The target is a DUF6036 domain-containing protein from Paenibacillus, and the sequence shown may be a single domain of it. Its binding site spans helices, strands and loops, with hydrophobic, polar and charged residues all present.

Target sequence: MDLINLFDKDDGLAKEDILSRLEMFAKELRQGTTVIVIGAASIILTIDSERKTTNVDIFNTTRVASYLKYDIQIINEDILFLCEDYRNRLILKANFEGILVYTLGLLDVALIKLGRGLDKDIEDIKEILQSGVVSIEQFKFKYKEFRYGYGGSFEILDNNYWAVVGEKFISNDRMF

Starting minibinder, 71 residues: MEESIYLFLGKKGQEDVKKLFKKSNIKEAEIKEDGELKYEWKKEIKSEELEEKEKKEFKQQLFFIYLKYIE

A model of the two together, with the target as the first chain:
């Protein structure tokens, strides 16, 4: 029986796999801990997507030794670039015996992915916009705030924006 | 003096973090198994503006390392 083992490119985690893994991880957390899922897992948990992921990204976490055991990646709030009002867009996805699991709002997920802007990131952002969960106007508006604090190349970021939106970003700062 | 942040990206990601520490203006660093990054900046004669810029750039570089491993 070898149907599942020969490197099916769809071996990644689907929604049920992500939730099961988060539930097991949650058992190791202190009561009152909040988990915020980001990255591809947040897309999979929020919209009806055929996307799969090989790991689960979380942020704003508690100290645990078991991240590798669950293929969990973690980034601290101090490192991750987010719009200041991102907490208003958090979405509750699960409650594992008092451990609350949210996803980052998909607007914020899209902005983070714009930073890298690989073809798969662009595809993820377009899926988010096509889902209707995030309007293109909302994305364009918040892009200004995200860009303001962004530490990388504005040229690369603006090119990624153009690939998604179909319009070049116009910066008023150049006029003054 | 000593700062602490969390970043865990698996074995390859943690090696990238280690490389960043080595090229940064950091005199002591510990990368713990639980993803805690503990580090202390070198004491130099410079303005607060330059120190804050350097710290901001370091965090930006950590963010760019994270982007390599995002799914």
């Amino acid at each position: 029986m070898d149907l599942i083992n020969l490197f099916d490119k769809d071996d990644g985690l689907a929604k049920e796999d992500i939730l099961s893994r988060l539930e097991m991880f949650a058992k190791e957390l202190r009561q009152g801990t909040t988990v915020i899922v980001i990255g591809a897992a947040s897309i999979i948990l929020t919209i009806d997507s055929e996307r799969k992921t090989t790991n689960v990204d979380i942020f704003n976490t508690t100290r645990v030794a078991s991240y590798l055991k669950y293929d969990i990646q973690i980034i601290n709030e101090d490192i991750l670039f987010l719009c200041e009002d991102y907490r208003n867009r958090l979405i509750l996805k699960a409650n594992f015996e008092g451990i609350l699991v949210y996803t980052l709002g998909l607007l914020d997920v899209a902005l983070i992915k714009l930073g890298r802007g690989l073809d798969k990131d662009i595809e993820d952002i377009k899926e988010i916009l096509q889902s209707g969960v995030v309007s293109i106007e909302q994305f364009k508006f918040k892009y200004k705030e995200f860009r303001y604090g962004y530490g990388g190349s504005f040229e690369i970021l603006d090119n990624n924006y153009w690939a998604v939106v179909g319009e070049k970003f116009i910066s008023n700062d150049r006029m003054f | 003096m000593e700062e602490s942040i969390y970043l865990f990206l698996g074995k390859k990601g943690q090696e990238d973090v280690k490389k960043l520490f080595k090229k940064s203006n950091i005199k002591e660093a510990e990368i713990k198994e639980d993803g805690e990054l503990k580090y202390e900046w070198k004491k130099e004669i410079k303005s607060e503006e330059l120190e804050e810029k350097e710290k901001k750039e370091f965090k930006q570089q950590l963010f760019f390392i994270y982007l390599k491993y995002i799914e």

All structures and effects on binding described here are computed predictions, not laboratory measurements. Each mutant is made from the running best, initially the starting design, and compared with it.

Would I5S with G10L strengthen the binder's grip? Binder I5 rests against target I79, while G10 has no consistent partner. No, the predicted grip weakens. L10 reaches target Q73, but S5 only grazes target R63, the binder shifts, and its Y6 loses hydrogen bonds to target R63 and N76. Removing a hydrophobic side chain or replacing a flexible glycine may unsettle the first strand.

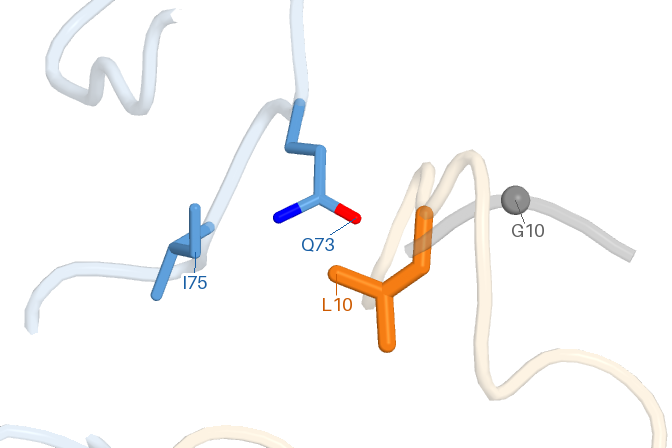
Binder swap G10L near target Q73 and I75, with the old residue gray, the new one orange and target residues blue. Only one of the repeated predictions is pictured each time, with dashes for its possible hydrogen bonds; the text counts only contacts that most of the models share.

What affinity change is expected for Y6I with L7N? Binder Y6 packs and hydrogen-bonds with target R63 and pairs backbones with N76; binder L7 lies against target I75 and I79. A large decrease is predicted, and the mutant cannot be placed reliably. Isoleucine lacks tyrosine's hydroxyl and asparagine is a polar partner for two isoleucines, so either swap could be responsible.

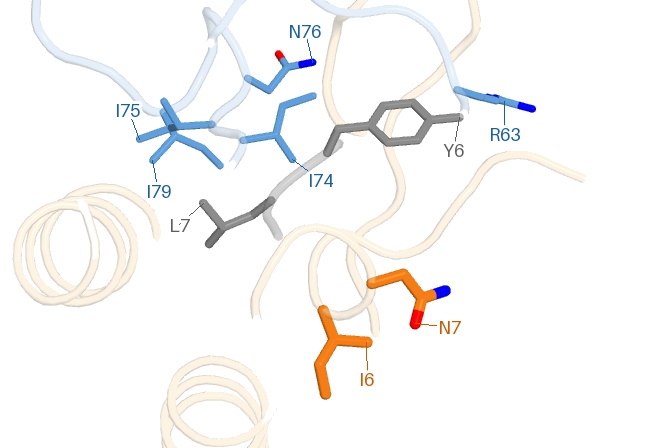
Binder swaps Y6I and L7N, laid onto the earlier pose beside target R63, I75, N76 and I79.

If we introduce Y69Q and E71Y, should the binder improve? Its Y69 backbone hydrogen-bonds to target Q73, and its E71 forms a salt bridge with target R51 and hydrogen bonds with T54 and K113. No, expect a steep decline, with no dependable binding position. Losing an acidic side chain beside basic target residues is a plausible cause.

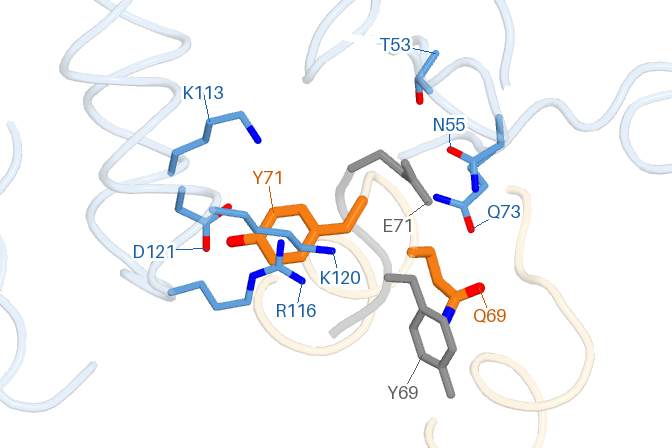
Binder swaps E71Y and Y69Q, laid onto the earlier pose near target T53, Q73, K113, R116 and K120.

Would I5E with L9I tighten the hold on the target? Binder I5 touches target I79, and binder L9 touches target Q73. No, the modelled hold is much weaker, and the placement is uncertain. A charge beside hydrophobic I79 may be costly, though isoleucine's branching could also disturb the binder's loop.

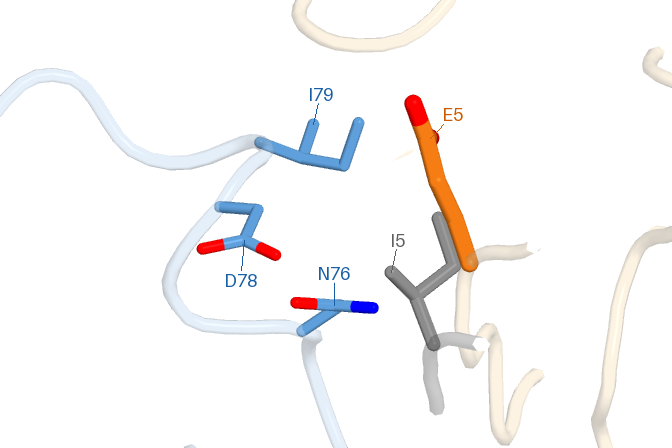
Binder swap I5E with target N76, D78 and I79.

How is affinity expected to change with F63I and Y69R? Binder F63 sits against target I79, L80 and F81, while binder Y69 bonds through its backbone to target Q73. Predicted affinity falls sharply. No trustworthy complex emerges, so contacts cannot tell us whether altered packing or the added charge matters more.

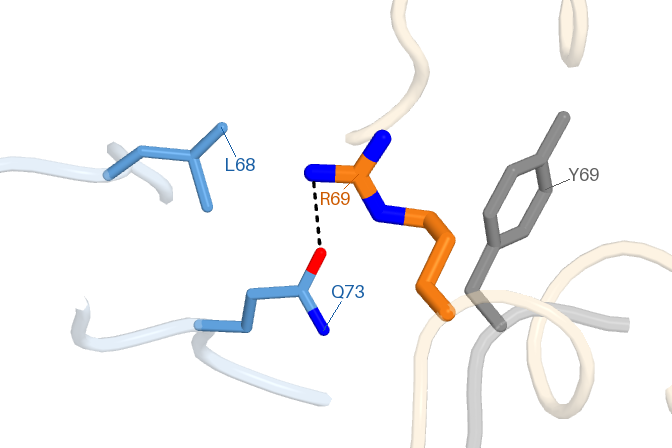
Binder swap Y69R with target L68 and Q73.

Should we expect improvement from F8M and E71R? Binder F8 leans on target Y67 and L68 and pairs backbones with I74; binder E71 makes its salt bridge to target R51. No, expect a large decline, leaving the binding arrangement unresolved. Arginine would bring positive charge toward target R51, a likely penalty, and losing the aromatic ring may add to it.

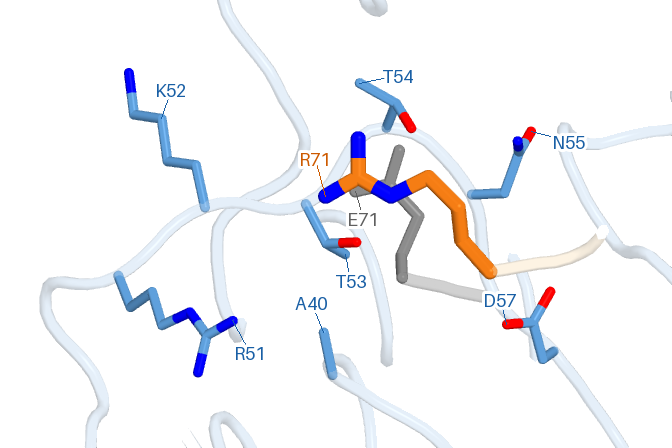
Binder swap E71R with target R51, K52, T53, T54 and D57.

Would L67S with E71D strengthen binding? Binder L67 contacts target G115 and bonds through its backbone to R116, while binder E71 engages target R51, T54 and K113. No, predicted binding weakens, and the mutant has no clear position on the target. Aspartate keeps the charge but shortens the reach, and serine gives up hydrophobic bulk; this pair cannot separate those effects.

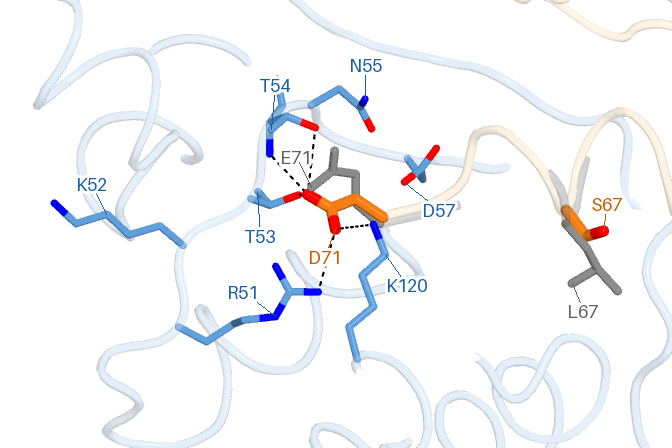
Binder swaps E71D and L67S with target R51, T53, T54 and K120.

What is the expected affinity change for F63G with I70M? Binder F63 covers target I79, L80 and F81, and binder I70 meets target R116 through packing and a backbone hydrogen bond. A large increase is predicted, and this mutant becomes the running best. M70 keeps those contacts and adds target K113, while G63 merely brushes I79. Elsewhere, binder I5, Y6 and F8 gain packing, although Y6 leaves target R63 and F8 loses its backbone bond to target I74. Flexible methionine may fit along the hydrocarbon stems of lysine and arginine, and removing the ring may let the helix settle, but neither swap is tested alone.

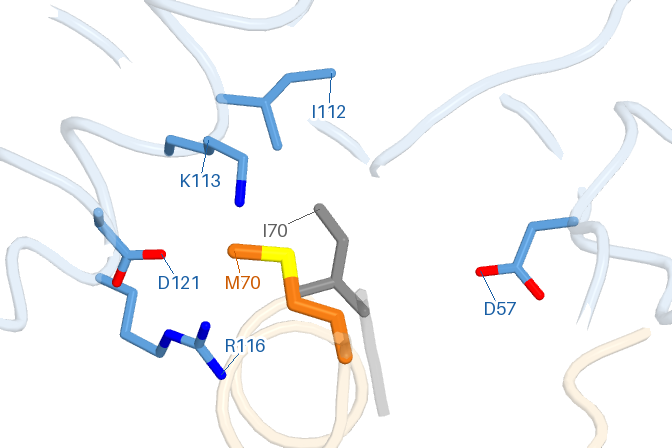
Binder swap I70M with target D57, I112, K113, R116 and D121.

If we add Y69K and E71N, should the binder improve? Its Y69 now only skims target R116, while its E71 hydrogen-bonds to target T53, T54 and K113. No, expect a severe decline. K69 meets target Q73, and N71 adds bonds to target A40, N55 and D57, but the binder moves and its I5 and Y6 lose packing. The extra hydrogen bonds apparently cannot offset the lost packing or negative charge.

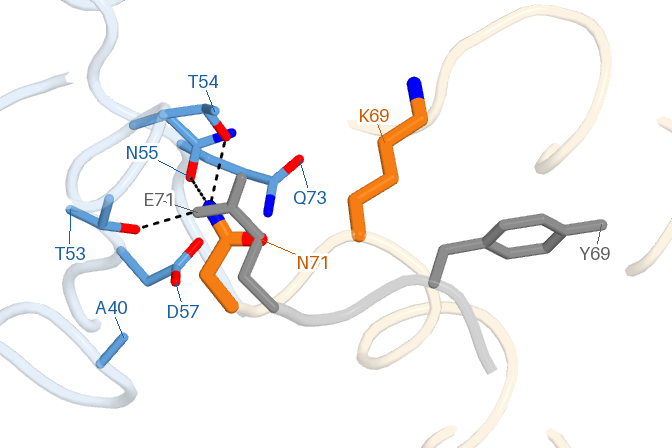
Binder swaps E71N and Y69K with target A40, T53, T54, N55, D57 and Q73.

Would L7I with Y66L give a firmer grip? Binder L7 touches target I75 and I79; binder Y66 touches target I75 and L80 and hydrogen-bonds to D57. No, the computed grip is far weaker, with no reliable placement. Leucine cannot supply tyrosine's hydrogen bond, and reshaping both side chains around target I75 may spoil their fit.

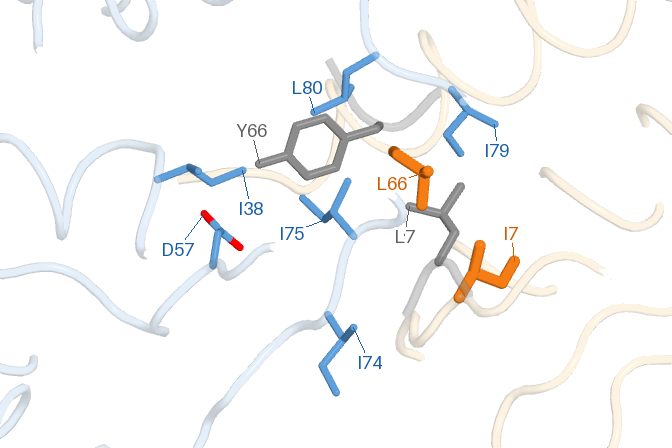
Binder swaps Y66L and L7I with target D57, I75, I79 and L80.

What should happen to affinity with D34E and K59R? The backbone of binder D34 bonds to target Y67, and binder K59 lies along target D78 and I79, forming a salt bridge with D78. A decrease is predicted. R59 retains the packing without the bridge, and E34 loses its bond, only brushing target A65. Both charges are preserved, which suggests that side-chain length and shape matter here.

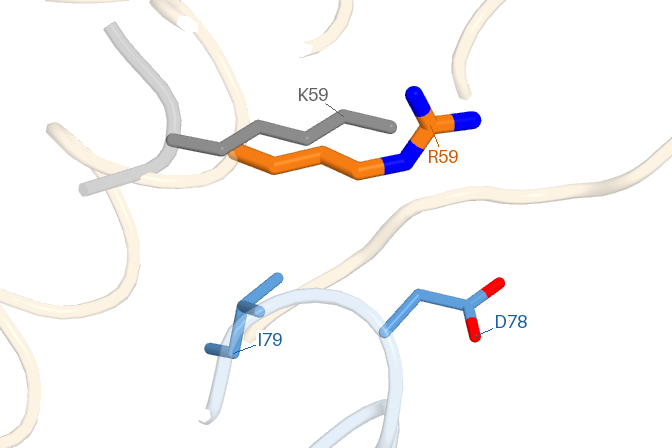
Binder swap K59R with target D78 and I79.

Should F64L and E71D be expected to improve the binder? Its F64 rests on target F81, Y150, G151 and G152, and its E71 bonds to target T53, T54 and K113. Yes, improvement is expected, and both swaps join F63G and I70M in the running best. L64 keeps the same partners. D71 holds the threonines and trades the K113 bond for a backbone bond to target R51 and a salt bridge with K120. Binder E36 also regains a salt bridge to target R63. The shorter acid may suit this basic patch, but E71D lost earlier alongside L67S, so any benefit may depend on its company.

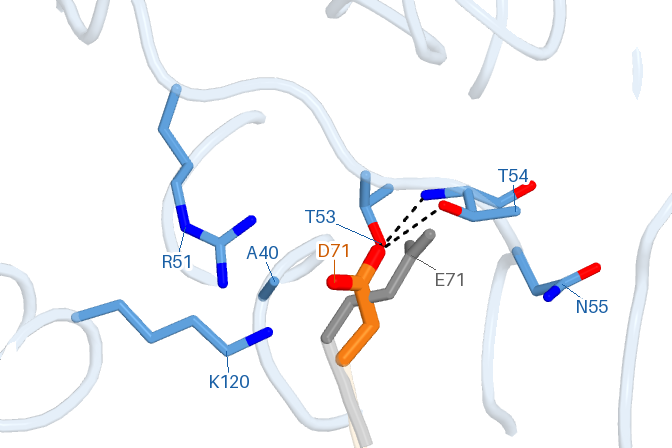
Binder swap E71D with target R51, T53, T54 and K120.

Would F8Y with K68R strengthen the grip? Binder F8 touches target L68 and Q73, and the backbone of binder K68 bonds to target R116. No, the predicted grip loosens. R68 keeps that bond, while Y8 stays on target L68 and exchanges Q73 packing for a backbone bond with I74. These modest changes do not clearly explain the decline.

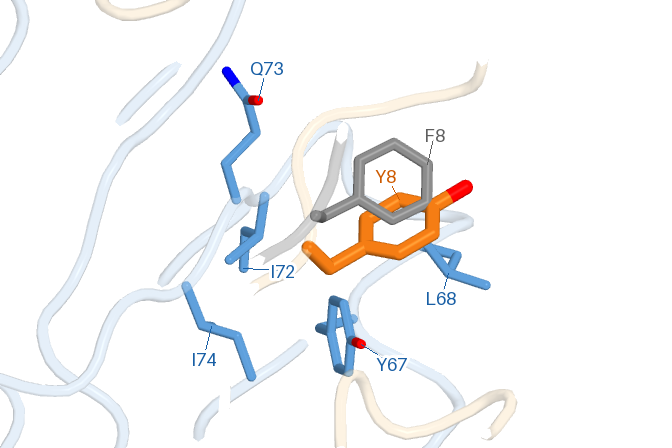
Binder swap F8Y with target Y67, L68, I72, Q73 and I74.

What affinity change should K59P with L67M bring? Binder K59 bridges to target D78 and touches I79; binder L67 nestles against target F81 and G115. Computed affinity decreases. M67 keeps its contacts and adds target Y150, but P59 loses the salt bridge, and binder L7 leaves target I75. Proline may be the liability, since it removes the charge and tends to distort helices.

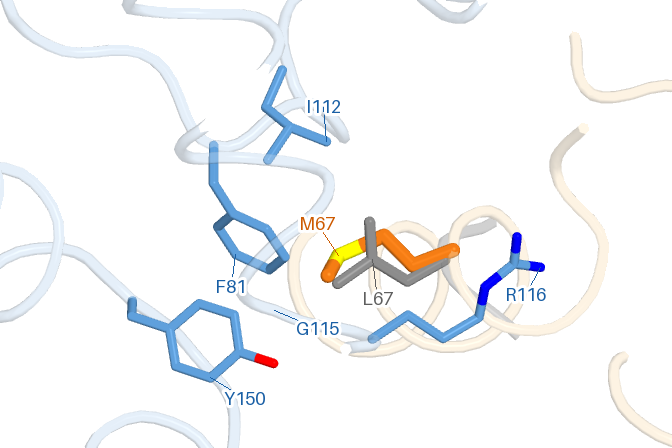
Binder swap L67M with target F81, G115, R116 and Y150.

If we introduce Y66R and D71V, is improvement likely? Binder Y66 engages target D57, I75 and L80, and binder D71 engages target R51, T53, T54 and K120. No, expect a large decline and no well-defined complex. Valine's side chain can make neither hydrogen bonds nor a salt bridge, and arginine probably replaces the ring's hydrophobic packing poorly.

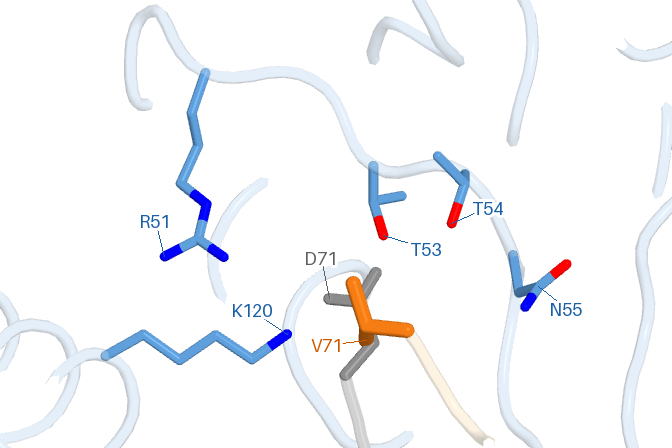
Binder swap D71V with target R51, T53, T54, N55 and K120.

Would D34Y with L67Y make the binder hold more tightly? Its D34 packs and bonds with target Y67, while its L67 touches target F81 and G115 and bonds to R116. No, the modelled hold weakens greatly. Binder Y34 turns to target R63, and binder Y67 contacts target L80, F81 and I112, giving up G115 and R116. Binder Y6 and L7 also lose contacts, suggesting that the added bulk disturbs the wider fit.

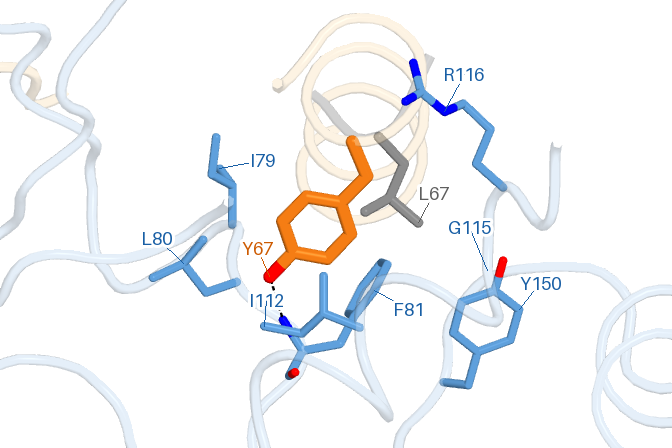
Binder swap L67Y with target L80, F81, I112, G115 and R116.

How should affinity respond to E36D with Y69F? Binder E36 forms a salt bridge with target R63, and binder Y69 hardly reaches target R116. A large decrease is predicted. D36 keeps the bridge, the F69 backbone bonds to target Q73, and binder F8 loses its packing there. With hydrogen bonds also gained elsewhere, the contacts leave so large a drop unexplained.

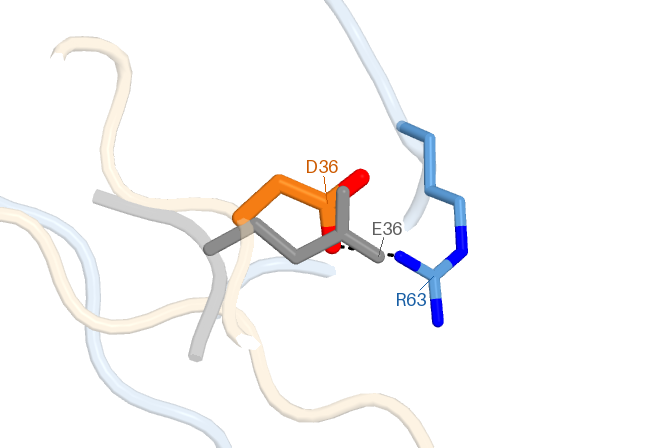
Binder swap E36D with target R63.

Should we expect a better binder from F8Y and L62S? Its F8 lies against target L68 and Q73, and its L62 against target I79. No, expect a steep decline. Both new residues keep those partners, but small, polar serine probably covers I79 less well. F8Y has now appeared in two losing mutants, so its hydroxyl may also carry a cost.

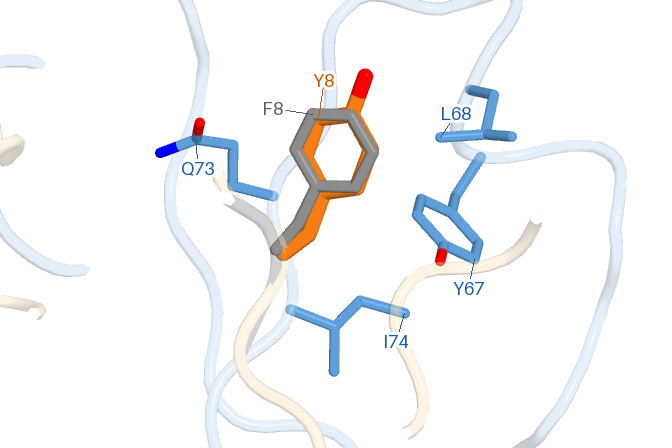
Binder swap F8Y with target Y67, L68, Q73 and I74.

The best design overall carries F63G, F64L, I70M and E71D. It is predicted to bind far better than the start, with a confidently modelled interface.

Final sequence: MEESIYLFLGKKGQEDVKKLFKKSNIKEAEIKEDGELKYEWKKEIKSEELEEKEKKEFKQQLGLIYLKYMD

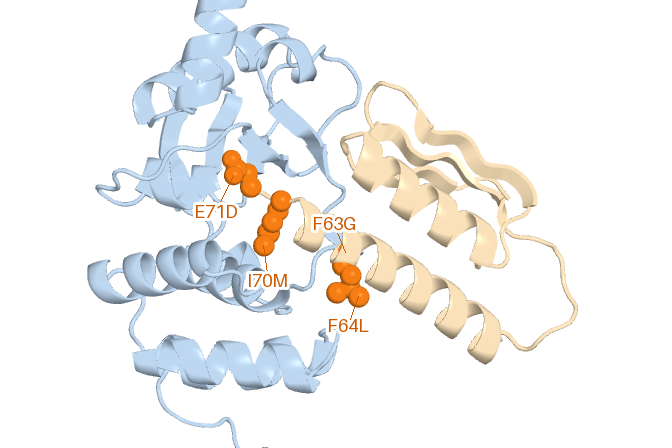
The whole final complex, with the target pale blue, the binder pale orange and side chains that differ from the start as orange spheres.

Because every swap comes paired with another, preferences at single positions remain inferences. The predictions favor hydrophobic cover for target I75, I79 and L80, supplied by binder I5, L7, L62 and Y66, with that tyrosine also bonding to target D57. Nearby, they favor keeping binder Y6 paired with the backbone of target N76, and phenylalanine at binder position 8 against target L68. Leucines at binder positions 64 and 67 suit the surface around target F81, while glycine at 63 is favored together with methionine at 70, which lies along target K113 and R116.

Among the charged contacts, the predictions favor an acid at binder position 71, with aspartate reaching target T53, T54 and K120. They also favor retaining binder K59 opposite target D78, binder E36 opposite target R63, and binder D34 beside target Y67. They argue against polar replacements for the hydrophobic residues, a neutral or positive side chain at binder position 71, proline at 59 and tyrosine at 67. Binder Y69 also seems worth keeping despite its slight contact, since every mutant that replaces it is predicted to fare far worse.